Designing a minibinder against an archaeal rhodanese-like domain

The surface this binder covered was a largely helical patch on a rhodanese-like domain-containing protein from Archaea. It offered exposed isoleucine, valine and methionine side chains interspersed with charged residues, and it was bordered by loops and the target's N-terminus. Every structure and binding effect described here was computed, not measured.

The target sequence: MTSFPIITAEELRGRLYSRQNILILDTNEKEYYDNGHIPGAKHLPYQGMVMELRKMNIPKNMEVITYCKNSMCTACHIAAEKLKILGYTNIKILVEGTDGWAKAGFRLEK

The 65-residue starting binder: DDEEIERKFRELVKDFVKYFLDKGNEKGKDKIMSYYKKLPKGFTLEDLEEYDEKLDNAIKDALNQ

Here is the predicted structure of the unmutated complex.
Amino acid sequence: MTSFPIITAEELRGRLYSRQNILILDTNEKEYYDNGHIPGAKHLPYQGMVMELRKMNIPKNMEVITYCKNSMCTACHIAAEKLKILGYTNIKILVEGTDGWAKAGFRLEK
Amino acid sequence: DDEEIERKFRELVKDFVKYFLDKGNEKGKDKIMSYYKKLPKGFTLEDLEEYDEKLDNAIKDALNQ
């Protein structure tokens, strides 16, 4: 499996604060997403992702960040692999997930 | 192009075979490999949604090994 660059919660927050043009993908189950997600994140689990990405018409060079719950979950890594095969070139993973985001003191959106 | 779609999808499945092999998950690797061998020739864009869903189920099963 390909290794992807890691982004920290503080780095991601900096991107949000400066309003950078990024795509944040919450790869958790819908219930988890609805209970709290990183501000601006879209719900896109790896299941069915290929068809959903085609509908979204995202530029292949856009910075895309995937995350799930914490460093023990694999969903965001699977999503990143699918993105890579589909031709996306700027993929990062927030490995600490929503748990790490909250632990850093940052608000989750509903 | 149907040939390009089939090629990309087959590469995606191969990457998951490698993933489970690298993790030492032989049952998971075997599950994905079995799925790979069953992929039809002449895979079309209309097939993509069905077979991506089937791949997702195979991955879910492999992760539960």

Two binder helices met the target. On helix 1, L12 lay against the target's K82 and I85, F16 against I78 and Y19 against M1, while D15 sat near the like-charged E81. On helix 3, L45, L48, E49 and I59 touched the target's R54, V50, M51 and Y46 respectively, and D52 and D56 both formed salt bridges to its K82. A script chose the mutations, applying each set to the best binder so far, the working design.

With K8→N, L45→V and K60→E in place, the binder was predicted to roughly match the starting design. N8 only grazed the target's I85, as the lysine had. The shorter V45 drew back from the target's R54, while E60 gained a hydrogen bond to its Q47. These changes may have offset one another or simply mattered little, and none was kept.

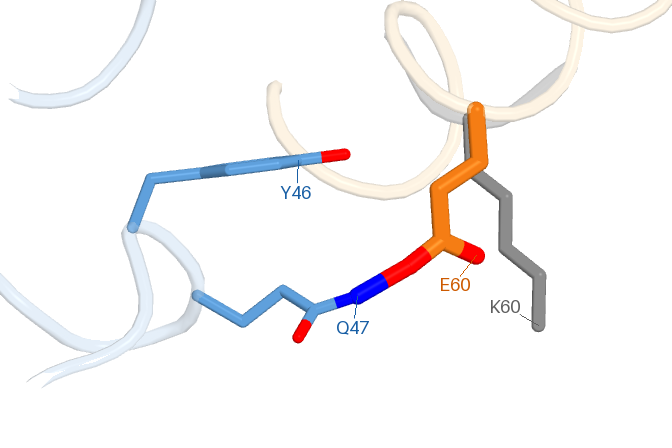
K60→E near the target's Y46 and Q47, with the old side chain in gray, the new one in orange and target residues in blue. Dashes in these pictures mark polar contacts in a single prediction; the text counts only contacts that most of the models share.

The combination of L12→I, L48→V and L63→Q was probably a worse binder, according to the prediction. L12 had rested on the target's K82 and I85, L48 had covered V50, and L63 had brushed Y46, T74 and I78. The variant could not be placed reliably on the target. Reshaping or removing three leucines plausibly spoiled the hydrophobic fit, and the set was dropped.

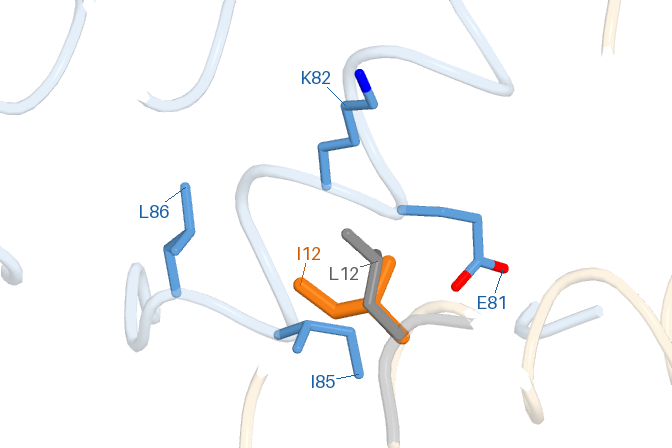
L12→I by the target's E81, K82, I85 and L86, with the variant overlaid on the earlier pose.

The next design modeled L12→N alone, and it appeared to impair binding. Again no dependable binding arrangement emerged. Leucine can nestle between the target's I85 and the hydrocarbon stem of K82, where a small polar amide is presumably a poor substitute. L12 stayed.

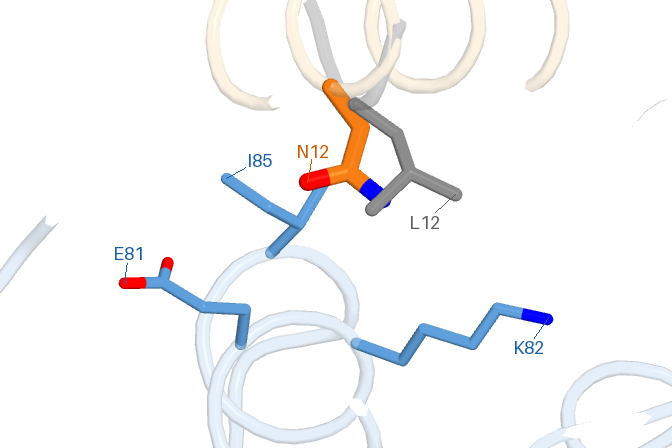
L12→N by the target's E81, K82 and I85, with the variant overlaid on the earlier pose.

For K29→A, predicted affinity was neither raised nor lowered to any clear degree. This helix 2 lysine had no stable contact with the target, which fitted a neutral result. The variant's placement was uncertain, however, so the tie was weak evidence, and the mutation was not adopted.

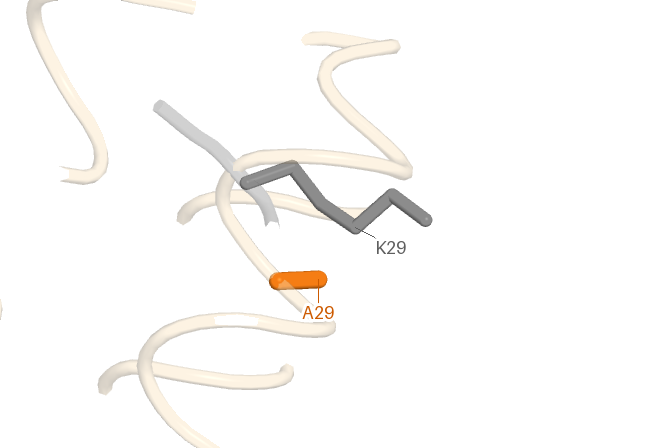
K29→A, with no target residue near enough to draw.

After T44→S, the binder was expected to hold the target about as tightly as the working design did. The mutation removed a methyl group from a loop residue that made no lasting target contact. Here too the model was unsure where the binder sat, and the starting design remained in place.

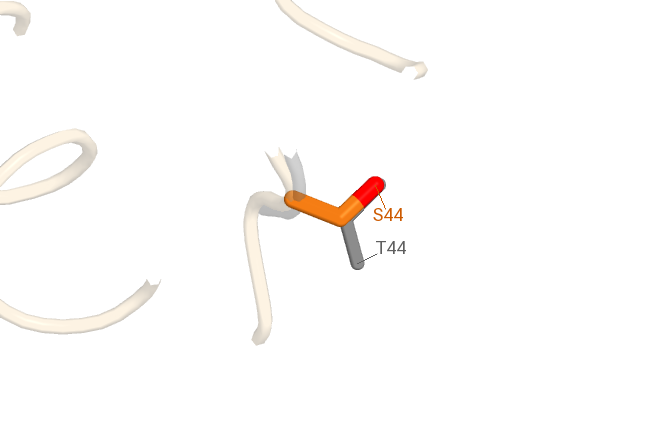
T44→S overlaid on the earlier pose, with no target residue close enough to show.

With D56→E, the binder underperformed the working design in the prediction. On helix 3, D56 had leaned on the target's Q47, hydrogen-bonded to the backbone of G48 and paired with K82. Glutamate kept the charge but gave no trustworthy model of the complex. Its extra methylene probably carried the carboxylate past the spot where it could serve both polar partners, and D56 was retained.

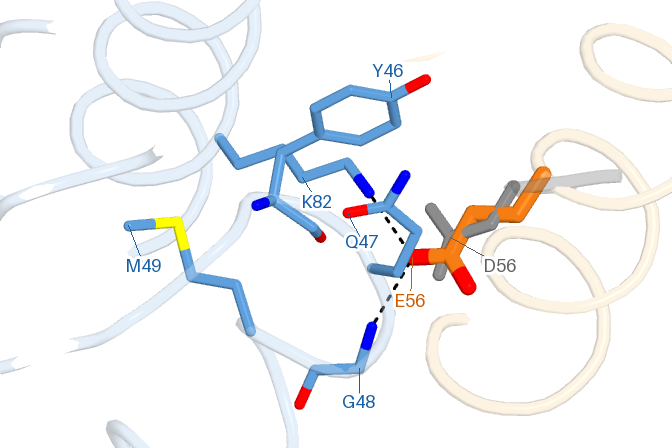
D56→E among the target's Y46, Q47, G48, M49 and K82.

Together, L12→Q, F16→V and L63→V were predicted to make a worse binder. They put a polar group where L12 had met the target's K82 and I85, shrank the side chain covering I78, and shortened one at the edge near Y46. No convincing docked structure resulted. Lost hydrophobic contact was a likely cause, though it could not be assigned to one position, and all three were discarded.

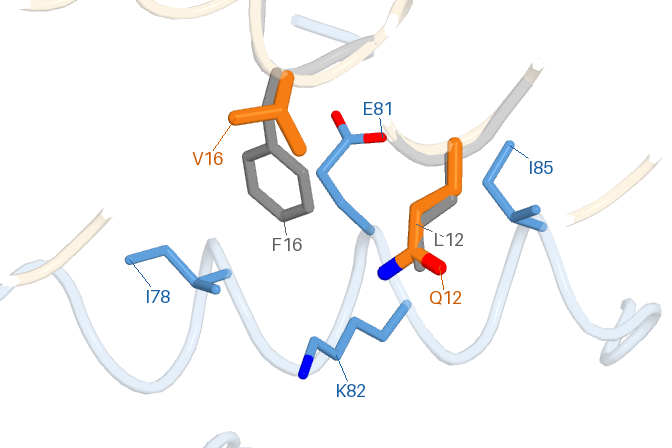
L12→Q and F16→V facing the target's I78, E81, K82 and I85, with the variant overlaid on the earlier pose.

Modeled as a group, K8→N, F16→L and L45→V appeared to enhance binding greatly. N8 now settled against the target's I85, L16 kept the contact with I78, and V45 only skimmed R54. Elsewhere on helix 1, D15 gained hydrogen bonds to the side chain and backbone of the target's T2, and Y19 came to rest on T74.

K8→N and L45→V had been neutral alongside K60→E, which pointed toward F16→L without isolating it. Perhaps replacing a rigid ring with leucine let the helix seat more closely. All three mutations entered the new working design.

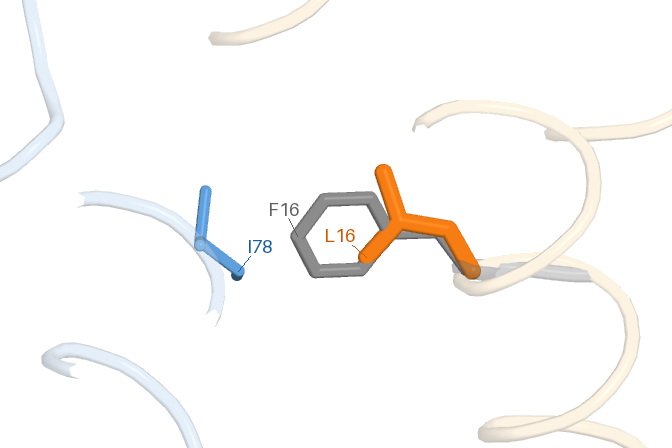
F16→L against the target's I78, with the old binder overlaid on the new pose.

With D52→N, computed affinity fell sharply. D52 had touched the target's V50 and K82 and formed a salt bridge with the lysine. Asparagine, similar in size but uncharged, kept only V50. The binder also shifted: E11, D15 and Y19 found new contacts with the target's I85, K84 and H77, while N8 and F9 left I85 and L12 left E81. The charge pair thus seemed to hold the whole binder in register, and D52 stayed.

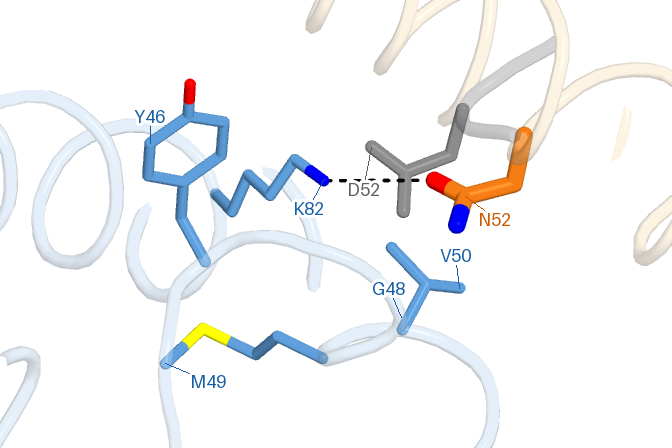
D52→N beside the target's Y46, G48, M49, V50 and K82.

After K18→D, V45→A and E49→F, the binder was predicted to grip much more loosely than the working design. D18 lost the lysine's contact with the target's M1, and A45 no longer reached R54. F49 spread over the target's V50, M51 and R54 but gave up the glutamate's salt bridge to R54. The added aromatic surface evidently did not rescue the set, and no single loss could be blamed. None was carried forward.

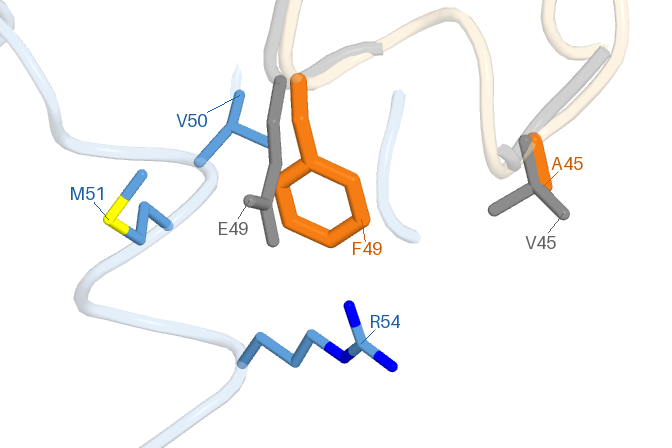
E49→F and V45→A near the target's V50, M51 and R54.

Carrying N8→K, D15→N and N64→S, the binder fell short of the working design in the prediction. K8 still touched the target's I85, and position 64 remained out of contact. N15 hydrogen-bonded to the target's E81, easing a like-charge pairing, but abandoned M1 and T2. On helix 3, D52 gained a hydrogen bond to the backbone of the target's V50 and I59 reached I78, while L48, E49 and D52 lost packing against I85, R54 and K82. The rearrangement seemed a poor trade, whichever mutation drove it, and the set was dropped.

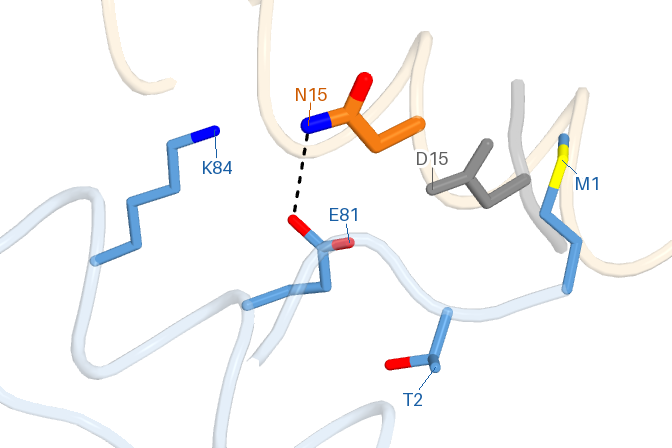
D15→N among the target's M1, T2, E81 and K84.

D15→F was probably a neutral change, by the model's estimate. Phenylalanine kept the contact with the target's M1 but could not hydrogen-bond to T2. It also removed a negative charge from beside the target's E81, which may have balanced the loss. Those hydrogen bonds were apparently replaceable, but with no gain on offer, D15 remained.

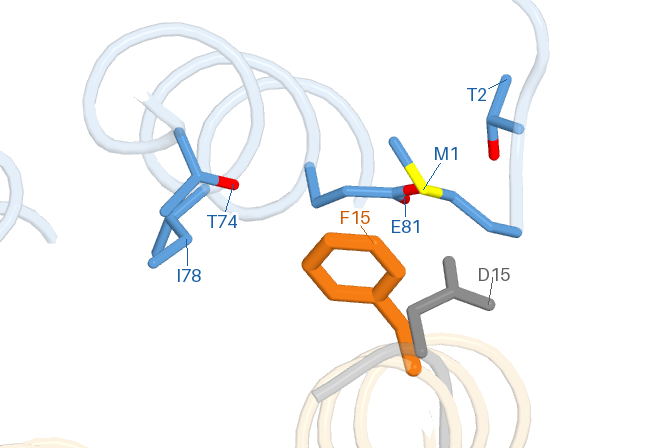
D15→F near the target's M1, T2, T74, I78 and E81.

Modeled on its own, L63→F appeared to strengthen binding substantially. Near the end of helix 3, leucine had only just reached the target's Y46, and phenylalanine lightly touched both Y46 and T74. A larger ring might cover this edge better, but such faint contacts did not explain the size of the effect. F63 joined the working design.

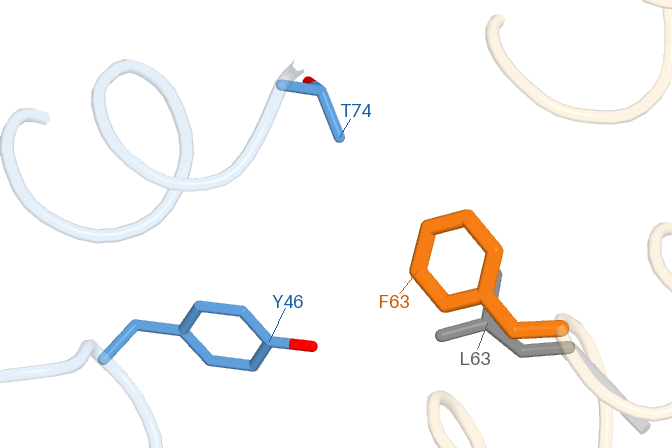
L63→F beside the target's Y46 and T74.

Y19→F lowered the predicted affinity relative to this working design. Both rings on helix 1 lay against the target's T74, so the contacts offered no clear explanation. The only chemical difference was the hydroxyl, which may suit a partly exposed position. Tyrosine was kept.

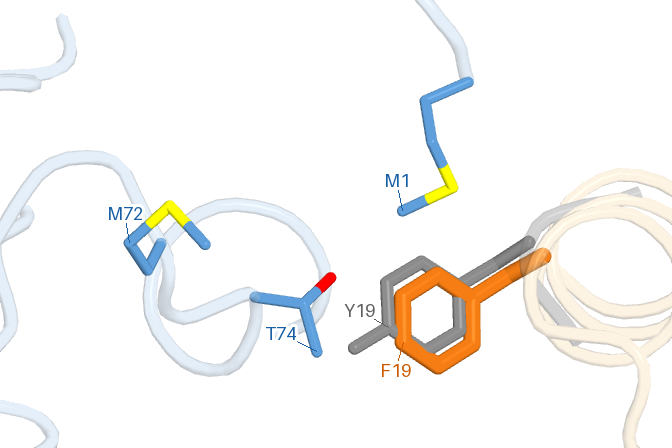
Y19→F near the target's M1, M72 and T74.

After D1→S, K14→E and L21→A, the modeled hold on the target was about as tight as before. Neither the N-terminal residue nor the two helix 1 positions engaged the target consistently, before or after. That probably explained why changes in both charge and size passed unnoticed, and the working design stood.

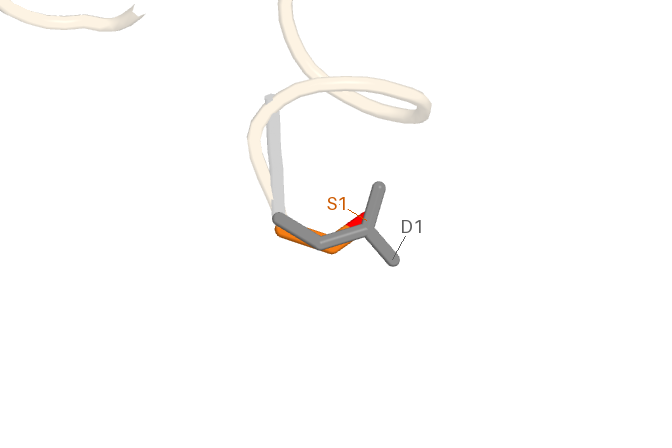
D1→S, with no target residue in range.

With D15→E, the binder was computed to do worse than the working design. Aspartate had touched the target's M1 and E81 and hydrogen-bonded to T2. Glutamate stayed on M1 and bonded to its backbone instead, while the binder's E11 lost its own bond to T2 and L12 came off K82. Since phenylalanine had been tolerated here, size alone was an unlikely cause. A carboxylate with longer reach may have pulled its neighbors out of place, and D15 was retained.

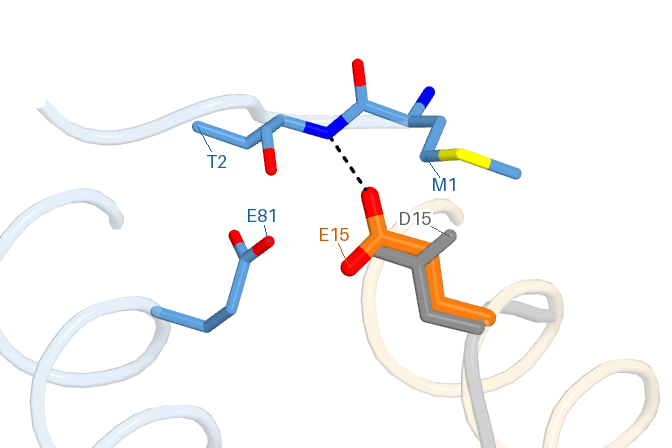
D15→E next to the target's M1, T2 and E81.

N8→Q came out as a much worse binder in the prediction. Glutamine still lay against the target's I85, but the binder's L48 lost contact with that residue and E11 lost its hydrogen bond to the target's T2. L48 had also left I85 in the design containing N8→K, suggesting that longer side chains here disturb how the two helices share the isoleucine. N8 stayed.

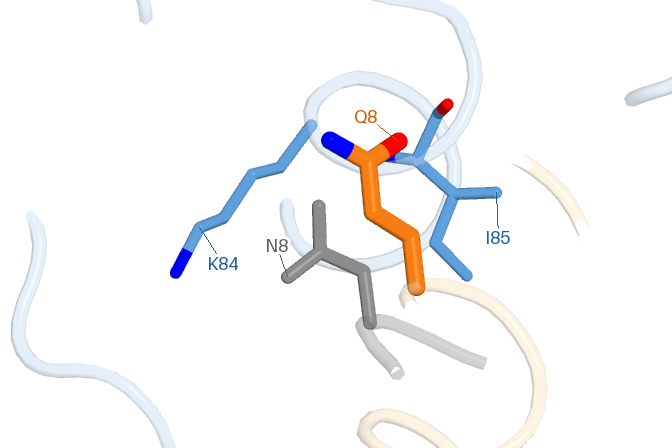
N8→Q by the target's K84 and I85.

When E11→D was modeled, binding appeared essentially unaffected. Glutamate had reached from helix 1 to hydrogen-bond with the target's T2, whereas the shorter aspartate merely brushed T2 and E81. That bond seemed to contribute little by itself, and the mutation was not adopted.

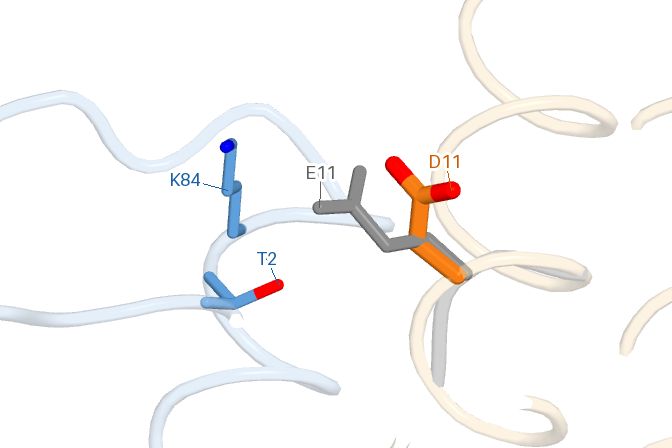
E11→D near the target's T2 and K84.

E49→V left predicted affinity at about the same level. Valine kept the contact with the target's M51 but lost both the packing and the salt bridge with R54. This charge pair therefore looked dispensable, and its loss alone was unlikely to explain the earlier drop in the design containing E49→F. The working design kept E49.

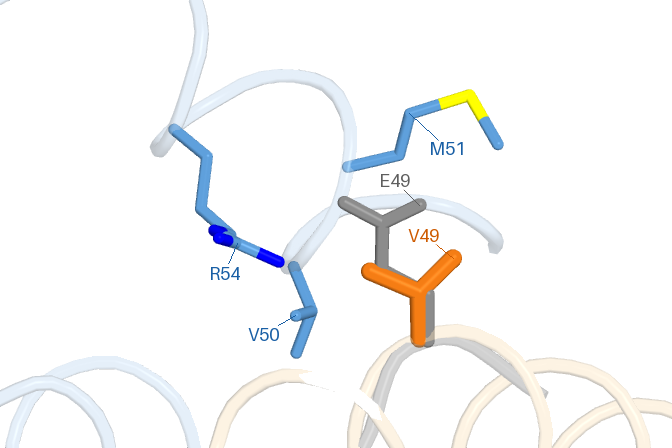
E49→V facing the target's V50, M51 and R54.

The best design overall carried K8→N, F16→L, L45→V and L63→F. It had a confidently modeled interface and was predicted to bind far better than the start.

The final sequence: DDEEIERNFRELVKDLVKYFLDKGNEKGKDKIMSYYKKLPKGFTVEDLEEYDEKLDNAIKDAFNQ

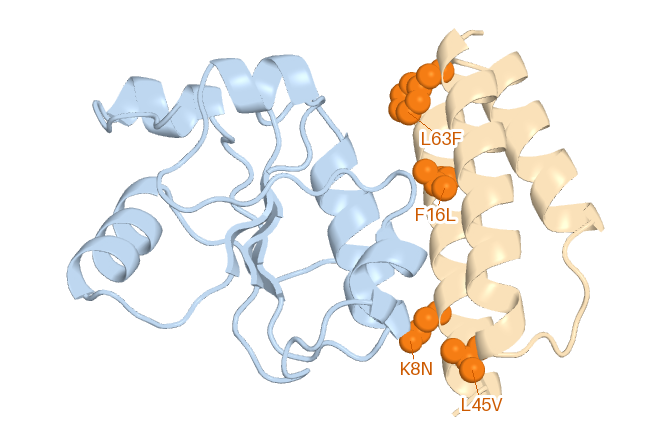
The final complex, with the target in pale blue, the binder in pale orange and the side chains that differ from the start as orange spheres.

For this target, the predictions favored two aspartates on helix 3, D52 and D56, converging on the target's K82. Around them they favored a closely fitted hydrophobic layer: L12 on the target's K82 and I85, L16 on I78, and L48 on V50 and I85, although the latter two were never tested singly. The compact N8 and the ring of F9 also met the target's I85, and I59 covered its Y46. At the edge by the target's T74 and Y46, the preferred side chains were tyrosine at binder position 19 and phenylalanine at 63.

There was more latitude at the rim, where binder position 11 accepted aspartate, 15 phenylalanine and 49 valine. The changes the predictions argued against were removing the charge at 52, making 12 polar, stripping the hydroxyl from 19, and adding a methylene at 8, 15 or 56. At those three positions, keeping the same chemical group was not enough, and the shorter side chain was the better modeled fit.